Biochemist: What is the target?

Structural biologist: A nucleoside diphosphate kinase regulator from Erythrobacteraceae, possibly just one domain of it. The site spans strands, loops and short helices, with hydrophobic patches among charged residues. Every structure and binding outcome here is a computer prediction, not a measurement.

Biochemist: The target sequence is: MSNADQSRPAIHLLDSEADRIADLAYMSKAKAPQAAARLIEEIDRAQIHTSDSLPDDVVTMLSEVDFIDENSGTSRSVTLVWPSEANIDEGRLSILSLVGSGLIGMQQGSSIEWPDRSDTPHILRIEKVSQPARPATEGDNSL

The starting minibinder, our first template, is: SEILRELAEVLRALRNGEISAEEAKEKIAELAEKLAEMERRRRGGPPPPVDRFFVLMLYESMFLGIEQRKSSEEIAEQGLRFLERQAREYRRQQ

Computed backbone of the complex, before any changes:
């Protein structure tokens, strides 16, 4: 159970991804224990959405995420991917990385704290979330 | 610039089989600490070609590659391409 106070909002997950993310986290407890533990904890408290109810600015698998390191002012962009698709020279960051496990389900404008051994933690703020293409027929028929 | 060169030297040593992937990972963690100290002591001036976040992304990529049993050559070549891309982007911003 997390020691964080109750002010930390639950993450948002697509129903079509939630089971696969959970399975991955449990299968990865030995190989990526820190990321797996984080994912299991957040999944247990997540709000599960259909694609129609998920806010457009929530990080999902294959989202492109622009963020800023509050400490340096440097901007970066990554695409959140499944582990087999990771390719750091193309900015494709695995969900099993510490950064990736912290980004999944977070909303634009949210911040994550990157652990730092120094006395000043790094704060990464999500500036923009760009979604991959979705079938347009479901999104166009809100009536 | 000096940190970028040192990262490349570590990755080339890994590619050439001179160090293990675990040793390379440890050396990159040491370079991240060195960069953090340099950033605390430096005031003003243009940002360096790499920052702590960049080095940590490289570190986690290597950790994941080790866990996925990628070869040392694959790990090193992916890292070297990542450094090359960063160096090119930095030069464009000059």
């Amino acid at each position: 159970m997390s020691n964080a106070d109750q002010s930390r909002p639950a993450i948002h997950l697509l129903d079509s991804e939630a089971d696969r993310i959970a399975d991955l986290a449990y299968m990865s407890k030995a190989k990526a224990p820190q990321a797996a533990a984080r994912l299991i904890e957040e999944i247990d408290r997540a709000q599960i959405h259909t694609s129609d109810s998920l806010p457009d600015d929530v990080v999902t698998m294959l989202s492109e995420v622009d963020f800023i390191d509050e400490n340096s002012g440097t901007s970066r962009s990554v695409t959140l991917v499944w582990p087999s698709e990771a390719n750091i020279d193309e900015g494709r960051l695995s969900i099993l990385s510490l950064v990736g496990s912290g980004l999944i389900g977070m909303q634009q404008g949210s911040s994550i704290e990157w652990p730092d051994r120094s006395d000043t933690p790094h704060i990464l703020r999500i500036e923009k979330v760009s979604q991959p293409a979705r079938p347009a027929t479901e999104g166009d028929n809100s009536l | 610039s000096e940190i970028l060169r040192e990262l490349a030297e570590v990755l080339r040593a890994l590619r050439n089989g001179e160090i293990s992937a675990e040793e390379a990972k440890e050396k990159i963690a040491e370079l991240a600490e060195k960069l953090a100290e340099m950033e605390r002591r430096r005031r003003g001036g243009p940002p360096p070609p790499v920052d702590r976040f960049f080095v940590l992304m490289l570190y986690e990529s290597m950790f994941l590659g080790i866990e996925q049993r990628k070869s040392s050559e694959e790990i090193a070549e992916q890292g070297l391409r990542f450094l090359e891309r960063q160096a090119r982007e930095y030069r464009r911003q000059q």

Quick sanity check on binder Glu67 to Asn, in helix 3, where the glutamate rests against target Lys31: predicted gain, loss, or wash?

Structural biologist: Loss. The variant has no reliable pose, so its contacts are unknown. A shorter, neutral side chain may complement the lysine less well.

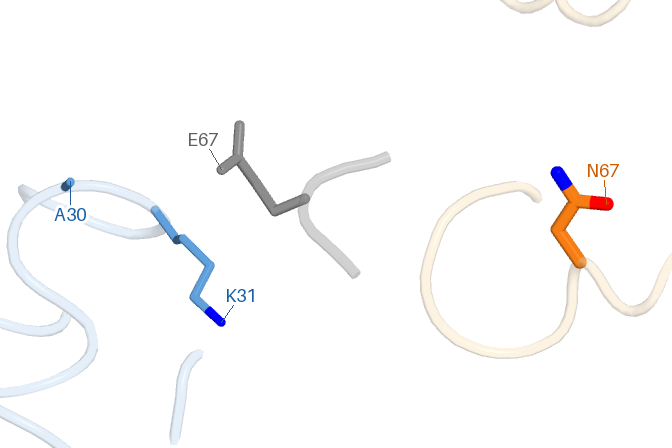
Glu67 to Asn, overlaid on the earlier pose near target Ala30 and Lys31, with the old side chain gray, the new one orange and target residues blue. The close-ups each come from a single predicted structure, whose polar contacts are dashed; the text follows the consensus of the predictions, so the two can differ.

Biochemist: Binder Arg85, in helix 4, grazes target Asp89 and Glu90. Hypothetically, would Arg85 to Lys make predicted binding worse or better?

Structural biologist: Neither. Lysine still brushes Asp89 and keeps the positive charge, which probably explains the tolerance. The template stays.

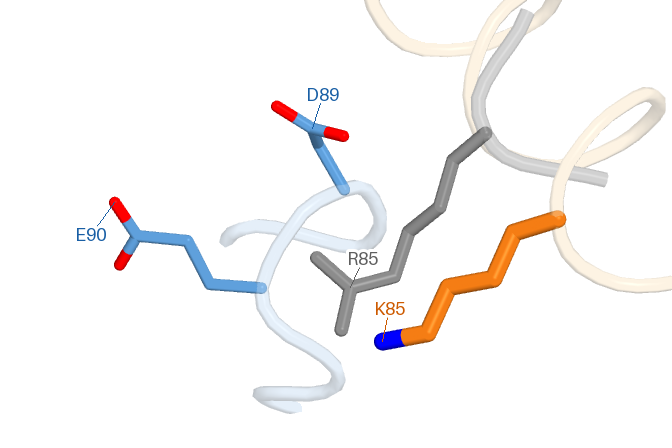
Arg85 to Lys, with target Asp89 and Glu90.

Biochemist: Binder Arg52, in helix 3, lies against target His122 and forms a salt bridge with Asp116. Does Arg52 to Leu enhance predicted affinity?

Structural biologist: No, it is comparable, so we keep arginine. Leucine only skims target Trp114 and His122. A new salt bridge between binder Arg85 and target Asp89 may offset the lost one.

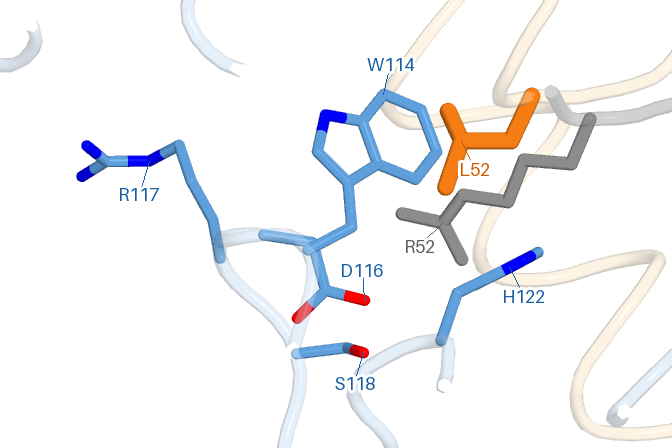
Arg52 to Leu, with target Trp114, Asp116 and His122.

Biochemist: Binder Glu60, also in helix 3, sits against target Ser97 and Leu98. Would Glu60 to Met leave it binding any differently?

Structural biologist: Yes, far more weakly in the prediction, with no dependable pose. Methionine is similarly long, so I suspect this spot needs the carboxylate's hydrogen bonding.

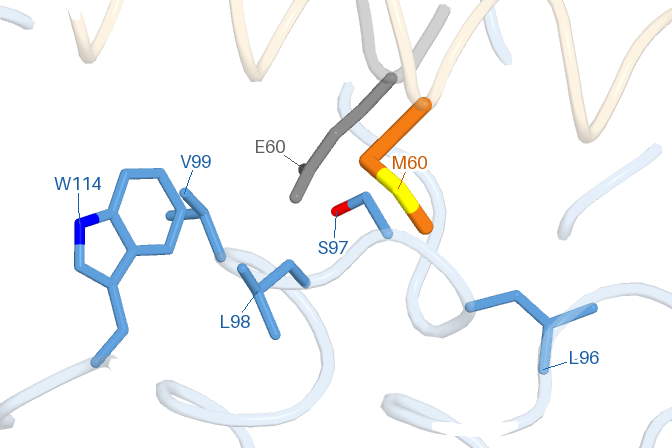
Glu60 to Met, with target Ser97, Leu98 and Val99.

Biochemist: Binder Asp51, in a loop, pairs with target Arg76 but lies near the like-charged Asp69. Is Asp51 to Leu a predicted improvement or regression?

Structural biologist: A regression, and the binder's placement becomes uncertain. The salt bridge is presumably worth more than relief from the repulsion.

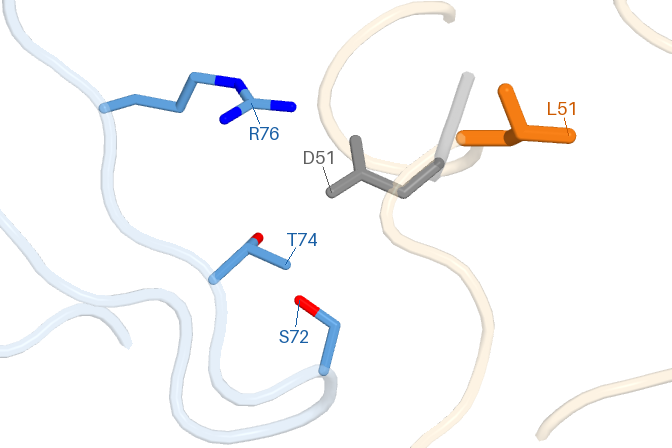
Asp51 to Leu, with target Ser72, Thr74 and Arg76.

Biochemist: Binder Phe53, in helix 3, nestles among target Phe67, Arg76, Val99, Trp114 and Leu124. Would ordering Phe53 to His give me a better binder?

Structural biologist: No, a worse one by prediction, with no settled pose. That pocket is largely hydrophobic, and burying a polar ring there is probably costly.

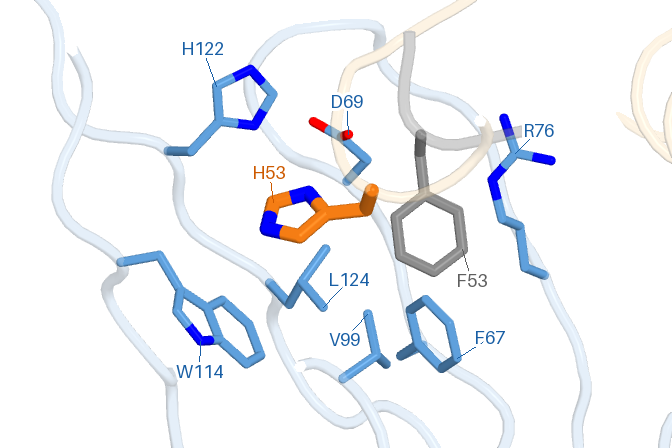
Phe53 to His, with target Phe67, Val99, Trp114 and Leu124.

Biochemist: Binder Ser71, in a loop, makes no lasting contact with the target. Ser71 to Pro: gain, loss, or wash?

Structural biologist: A predicted gain, and this becomes the template. Proline makes no lasting contact either, so contacts don't explain it. It might stiffen the loop between helices 3 and 4.

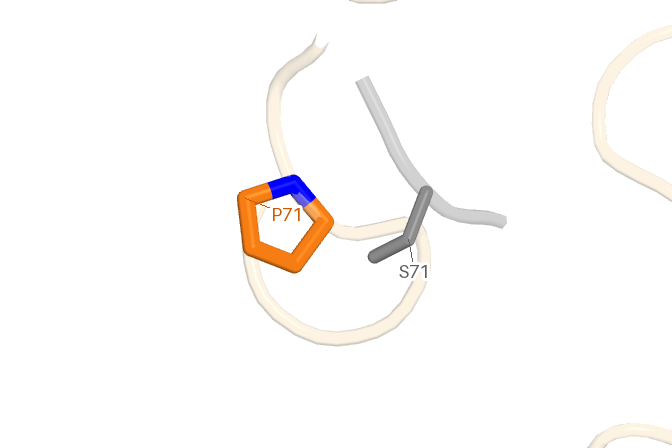
Ser71 to Pro, with no target residue close enough to draw.

Biochemist: Binder Phe82, in helix 4, leans on target Ile88. Would Phe82 to Ile make binding worse or better?

Structural biologist: Much worse, the model predicts, and it cannot place the binder with confidence. Isoleucine is still hydrophobic, but likely too short and branched to cover Ile88 as the ring does.

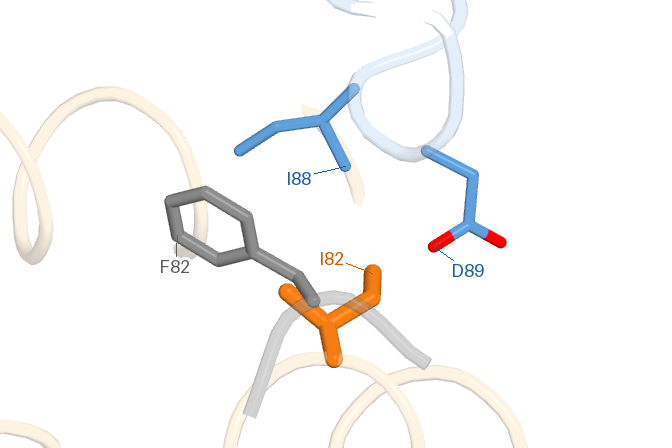
Phe82 to Ile, with target Ile88 and Asp89.

Biochemist: Its neighbor Arg81 forms a salt bridge with target Asp89. Does Arg81 to Tyr enhance computed affinity?

Structural biologist: No, it is greatly diminished, and no trustworthy pose emerges. Tyrosine has no positive charge to offer the aspartate, and its stiff ring may fit poorly.

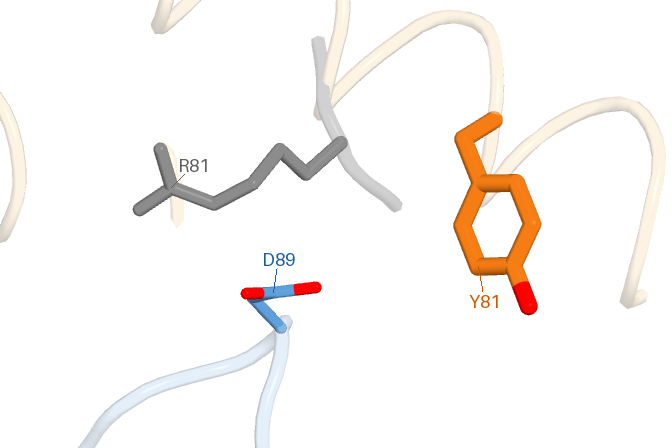
Arg81 to Tyr, overlaid on the earlier pose beside target Asp89.

Biochemist: In the current template, binder Glu67 only just reaches target Lys31. Would Glu67 to Arg change binding?

Structural biologist: Yes, it is predicted to be weaker. Arginine lies along Lys31 and hydrogen-bonds to its backbone, but puts positive charge beside a lysine. Together with the asparagine result, that suggests the negative charge matters.

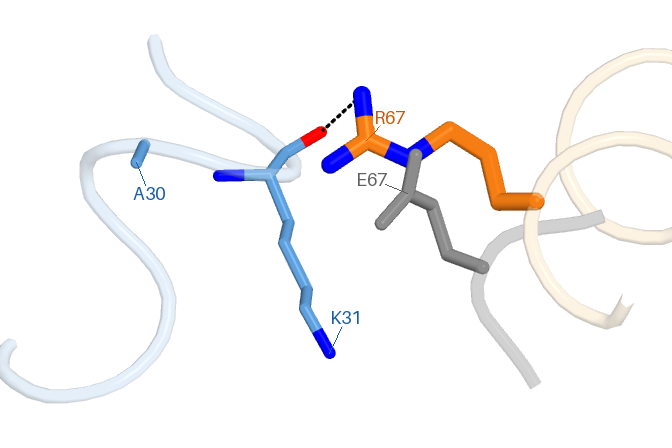
Glu67 to Arg, with target Ala30 and Lys31.

Biochemist: Next along helix 3, binder Gln68 lightly touches target Pro83 and Ser84. Is Gln68 to Glu an improvement or a regression?

Structural biologist: A large predicted improvement, and our new template. Glutamate forms a salt bridge with target Lys31 and settles against Pro83. Elsewhere, binder Arg52 gains a hydrogen bond to target His122, binder Phe53 loses its contact with that histidine, and binder Met57 packs against target Ile88. The shape hardly changes, so the added charge is the likely cause.

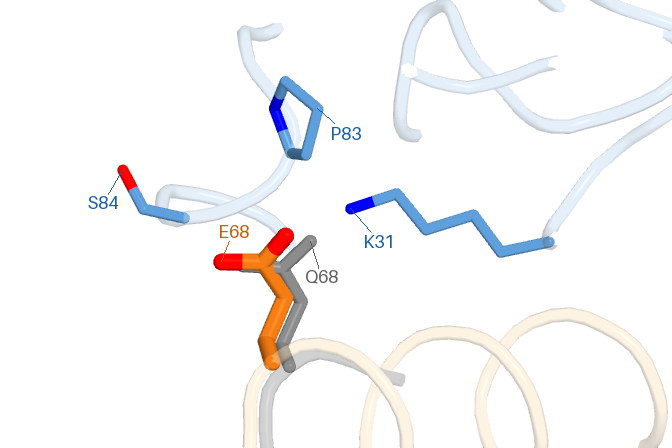
Gln68 to Glu, with target Lys31, Pro83 and Ser84.

Biochemist: Binder Ser61, midway along helix 3, contacts target Ile88. Would ordering Ser61 to Gln get me a better binder?

Structural biologist: No, a much worse one is expected. Glutamine touches target Leu93 as well as Ile88, but it probably crowds a tight spot and buries a polar amide among hydrophobic groups.

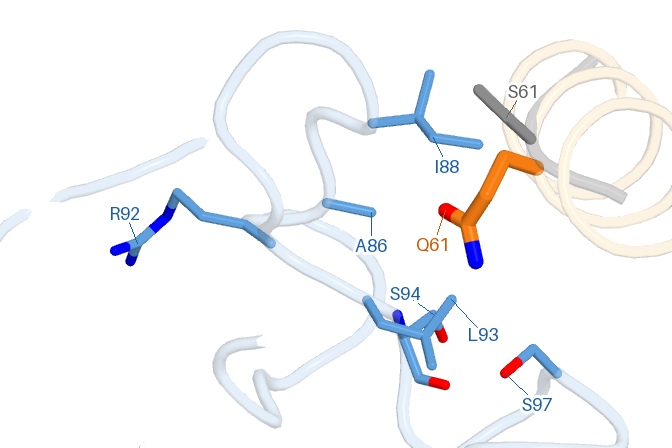
Ser61 to Gln, with target Ile88 and Leu93.

Biochemist: Binder Gln78, in helix 4, rests on target Asn87. Gln78 to Ile: gain, loss, or wash?

Structural biologist: A large predicted loss. Isoleucine gives up Asn87 and merely grazes target Ile88 and Asp89. A longer, polar side chain seems better suited to that loop.

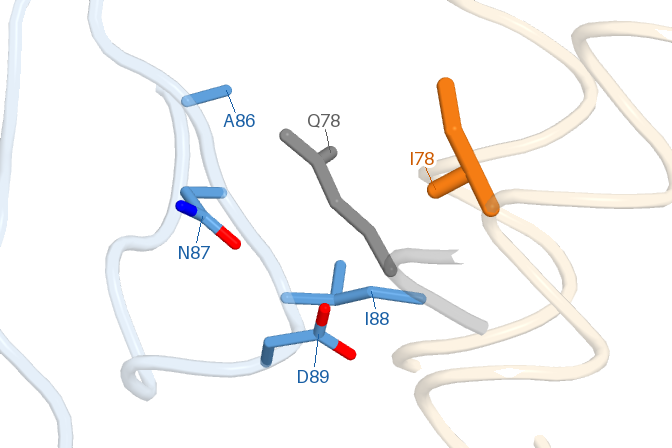
Gln78 to Ile, with target Asn87, Ile88 and Asp89.

Biochemist: Binder Phe53 still sits among target Phe67, Arg76, Val99, Trp114 and Leu124. Would Phe53 to Leu make binding worse or better?

Structural biologist: Better, by prediction, so leucine joins the template. It keeps Phe67, Trp114 and Leu124, drops Arg76 and Val99, and picks up target Asp69. Given the histidine result, the pocket appears to want hydrophobic character rather than a ring, and leucine may fit more easily.

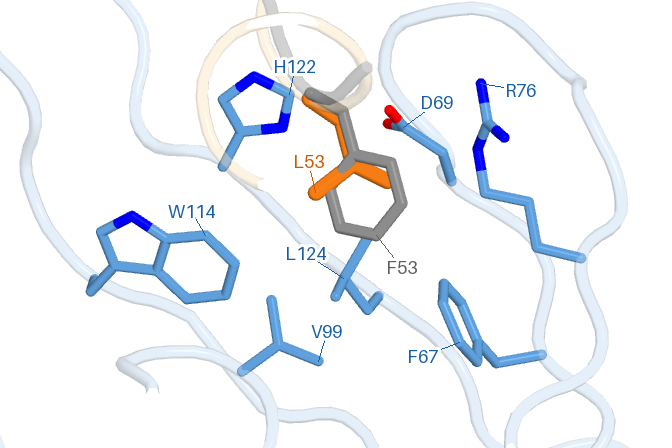
Phe53 to Leu, with target Phe67, Asp69, Trp114 and Leu124.

Biochemist: Binder Arg52 now pairs with target Asp116, hydrogen-bonds to Ser118 and lies against His122. Does Arg52 to Glu enhance predicted affinity?

Structural biologist: No, it is sharply diminished. Only the His122 contact survives. Binder Leu53 also loses target Phe67, while binder Glu68 gains target Ser84. Neutral leucine is tolerated at 52 in the starting design, so repulsion from Asp116 probably matters beyond the lost salt bridge.

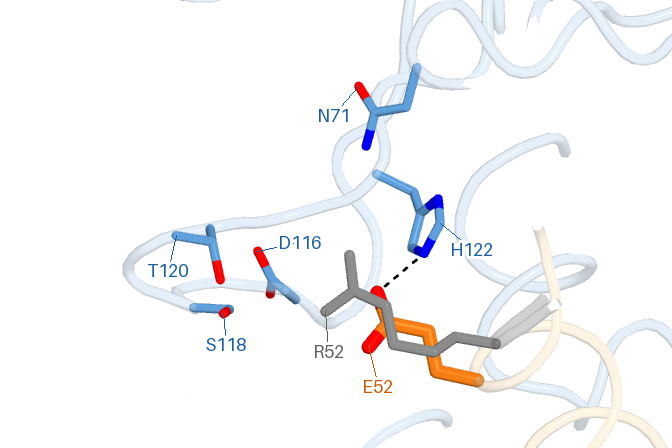
Arg52 to Glu, with target Asp116, Ser118 and His122.

Biochemist: In this template, binder Glu67 rests against target Lys31. Would Glu67 to Asn affect binding here?

Structural biologist: Yes, it is predicted to be far weaker. Asparagine scarcely reaches Lys31, and binder Leu53 slips off target Phe67. Apparently the neighboring Glu68 cannot stand in for Glu67.

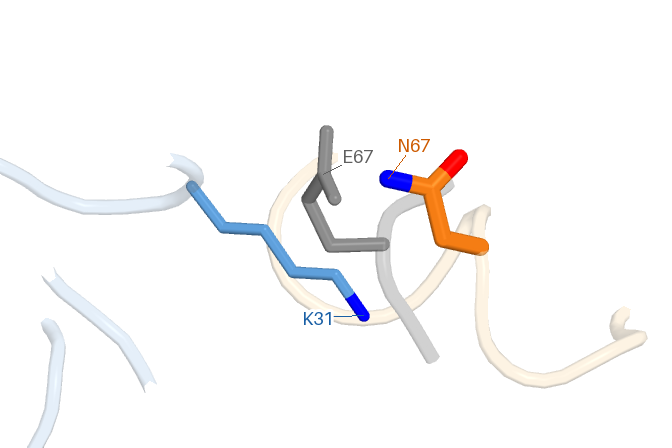
Glu67 to Asn, with target Lys31.

Biochemist: Binder Gln86, in helix 4, brushes target Arg76. Is Gln86 to Glu an improvement or a regression?

Structural biologist: A predicted regression, although glutamate forms a salt bridge with Arg76. That contact doesn't explain the result. Perhaps it competes with binder Asp51 for the same arginine.

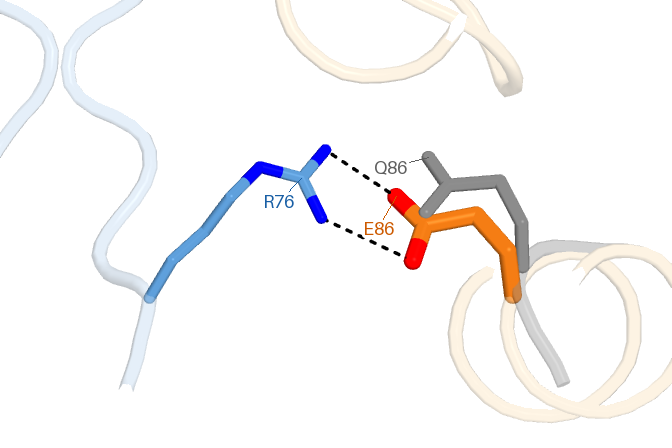
Gln86 to Glu, with target Arg76.

Biochemist: Which design is best overall?

Structural biologist: The one carrying Ser71 to Pro, Gln68 to Glu and Phe53 to Leu. It is predicted to bind far better than the start, with a confidently modelled interface.

Its sequence is: SEILRELAEVLRALRNGEISAEEAKEKIAELAEKLAEMERRRRGGPPPPVDRLFVLMLYESMFLGIEERKPSEEIAEQGLRFLERQAREYRRQQ

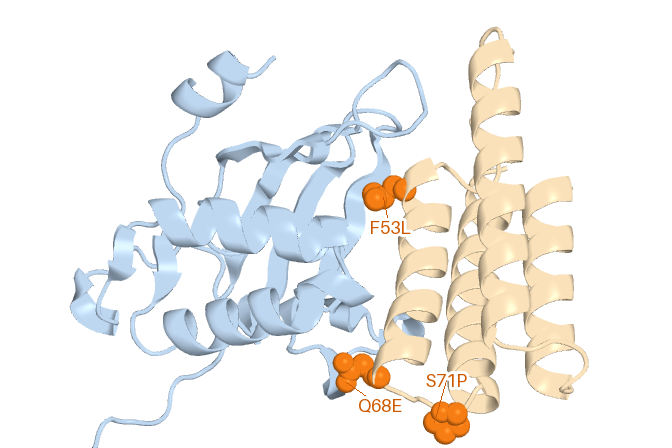
The final complex, with the target pale blue, the binder pale orange and side chains that differ from the start as orange spheres.

Biochemist: So what does this target want from a binder?

Structural biologist: The predictions favor hydrophobic packing flanked by matched charges, mostly from helices 3 and 4. Binder position 53 suits leucine, in the pocket lined by target Phe67, Trp114 and Leu124. Target Ile88 is covered by binder Met57, a small Ser61 and an aromatic Phe82.

Around those, they favor binder Asp51 facing target Arg76, Glu60 at the backbone of target Leu98, Gln78 against target Asn87, and Arg81 beside target Asp89. Glutamates suit binder positions 67 and 68, near target Lys31, though in the final model Glu68 rests on Pro83 without its salt bridge. Proline suits the loop at 71. There is some latitude for leucine at 52 and lysine at 85, at least in the starting design.

They disfavor histidine at binder position 53, glutamine's bulk at 61, isoleucine at 82, nonpolar replacements at 51, 60 or 78, and losing the charge at 67 or 81. Avoid like charges facing target Lys31 or Asp116, and don't assume an added contact helps: even the new salt bridge from position 86 comes with weaker predicted binding.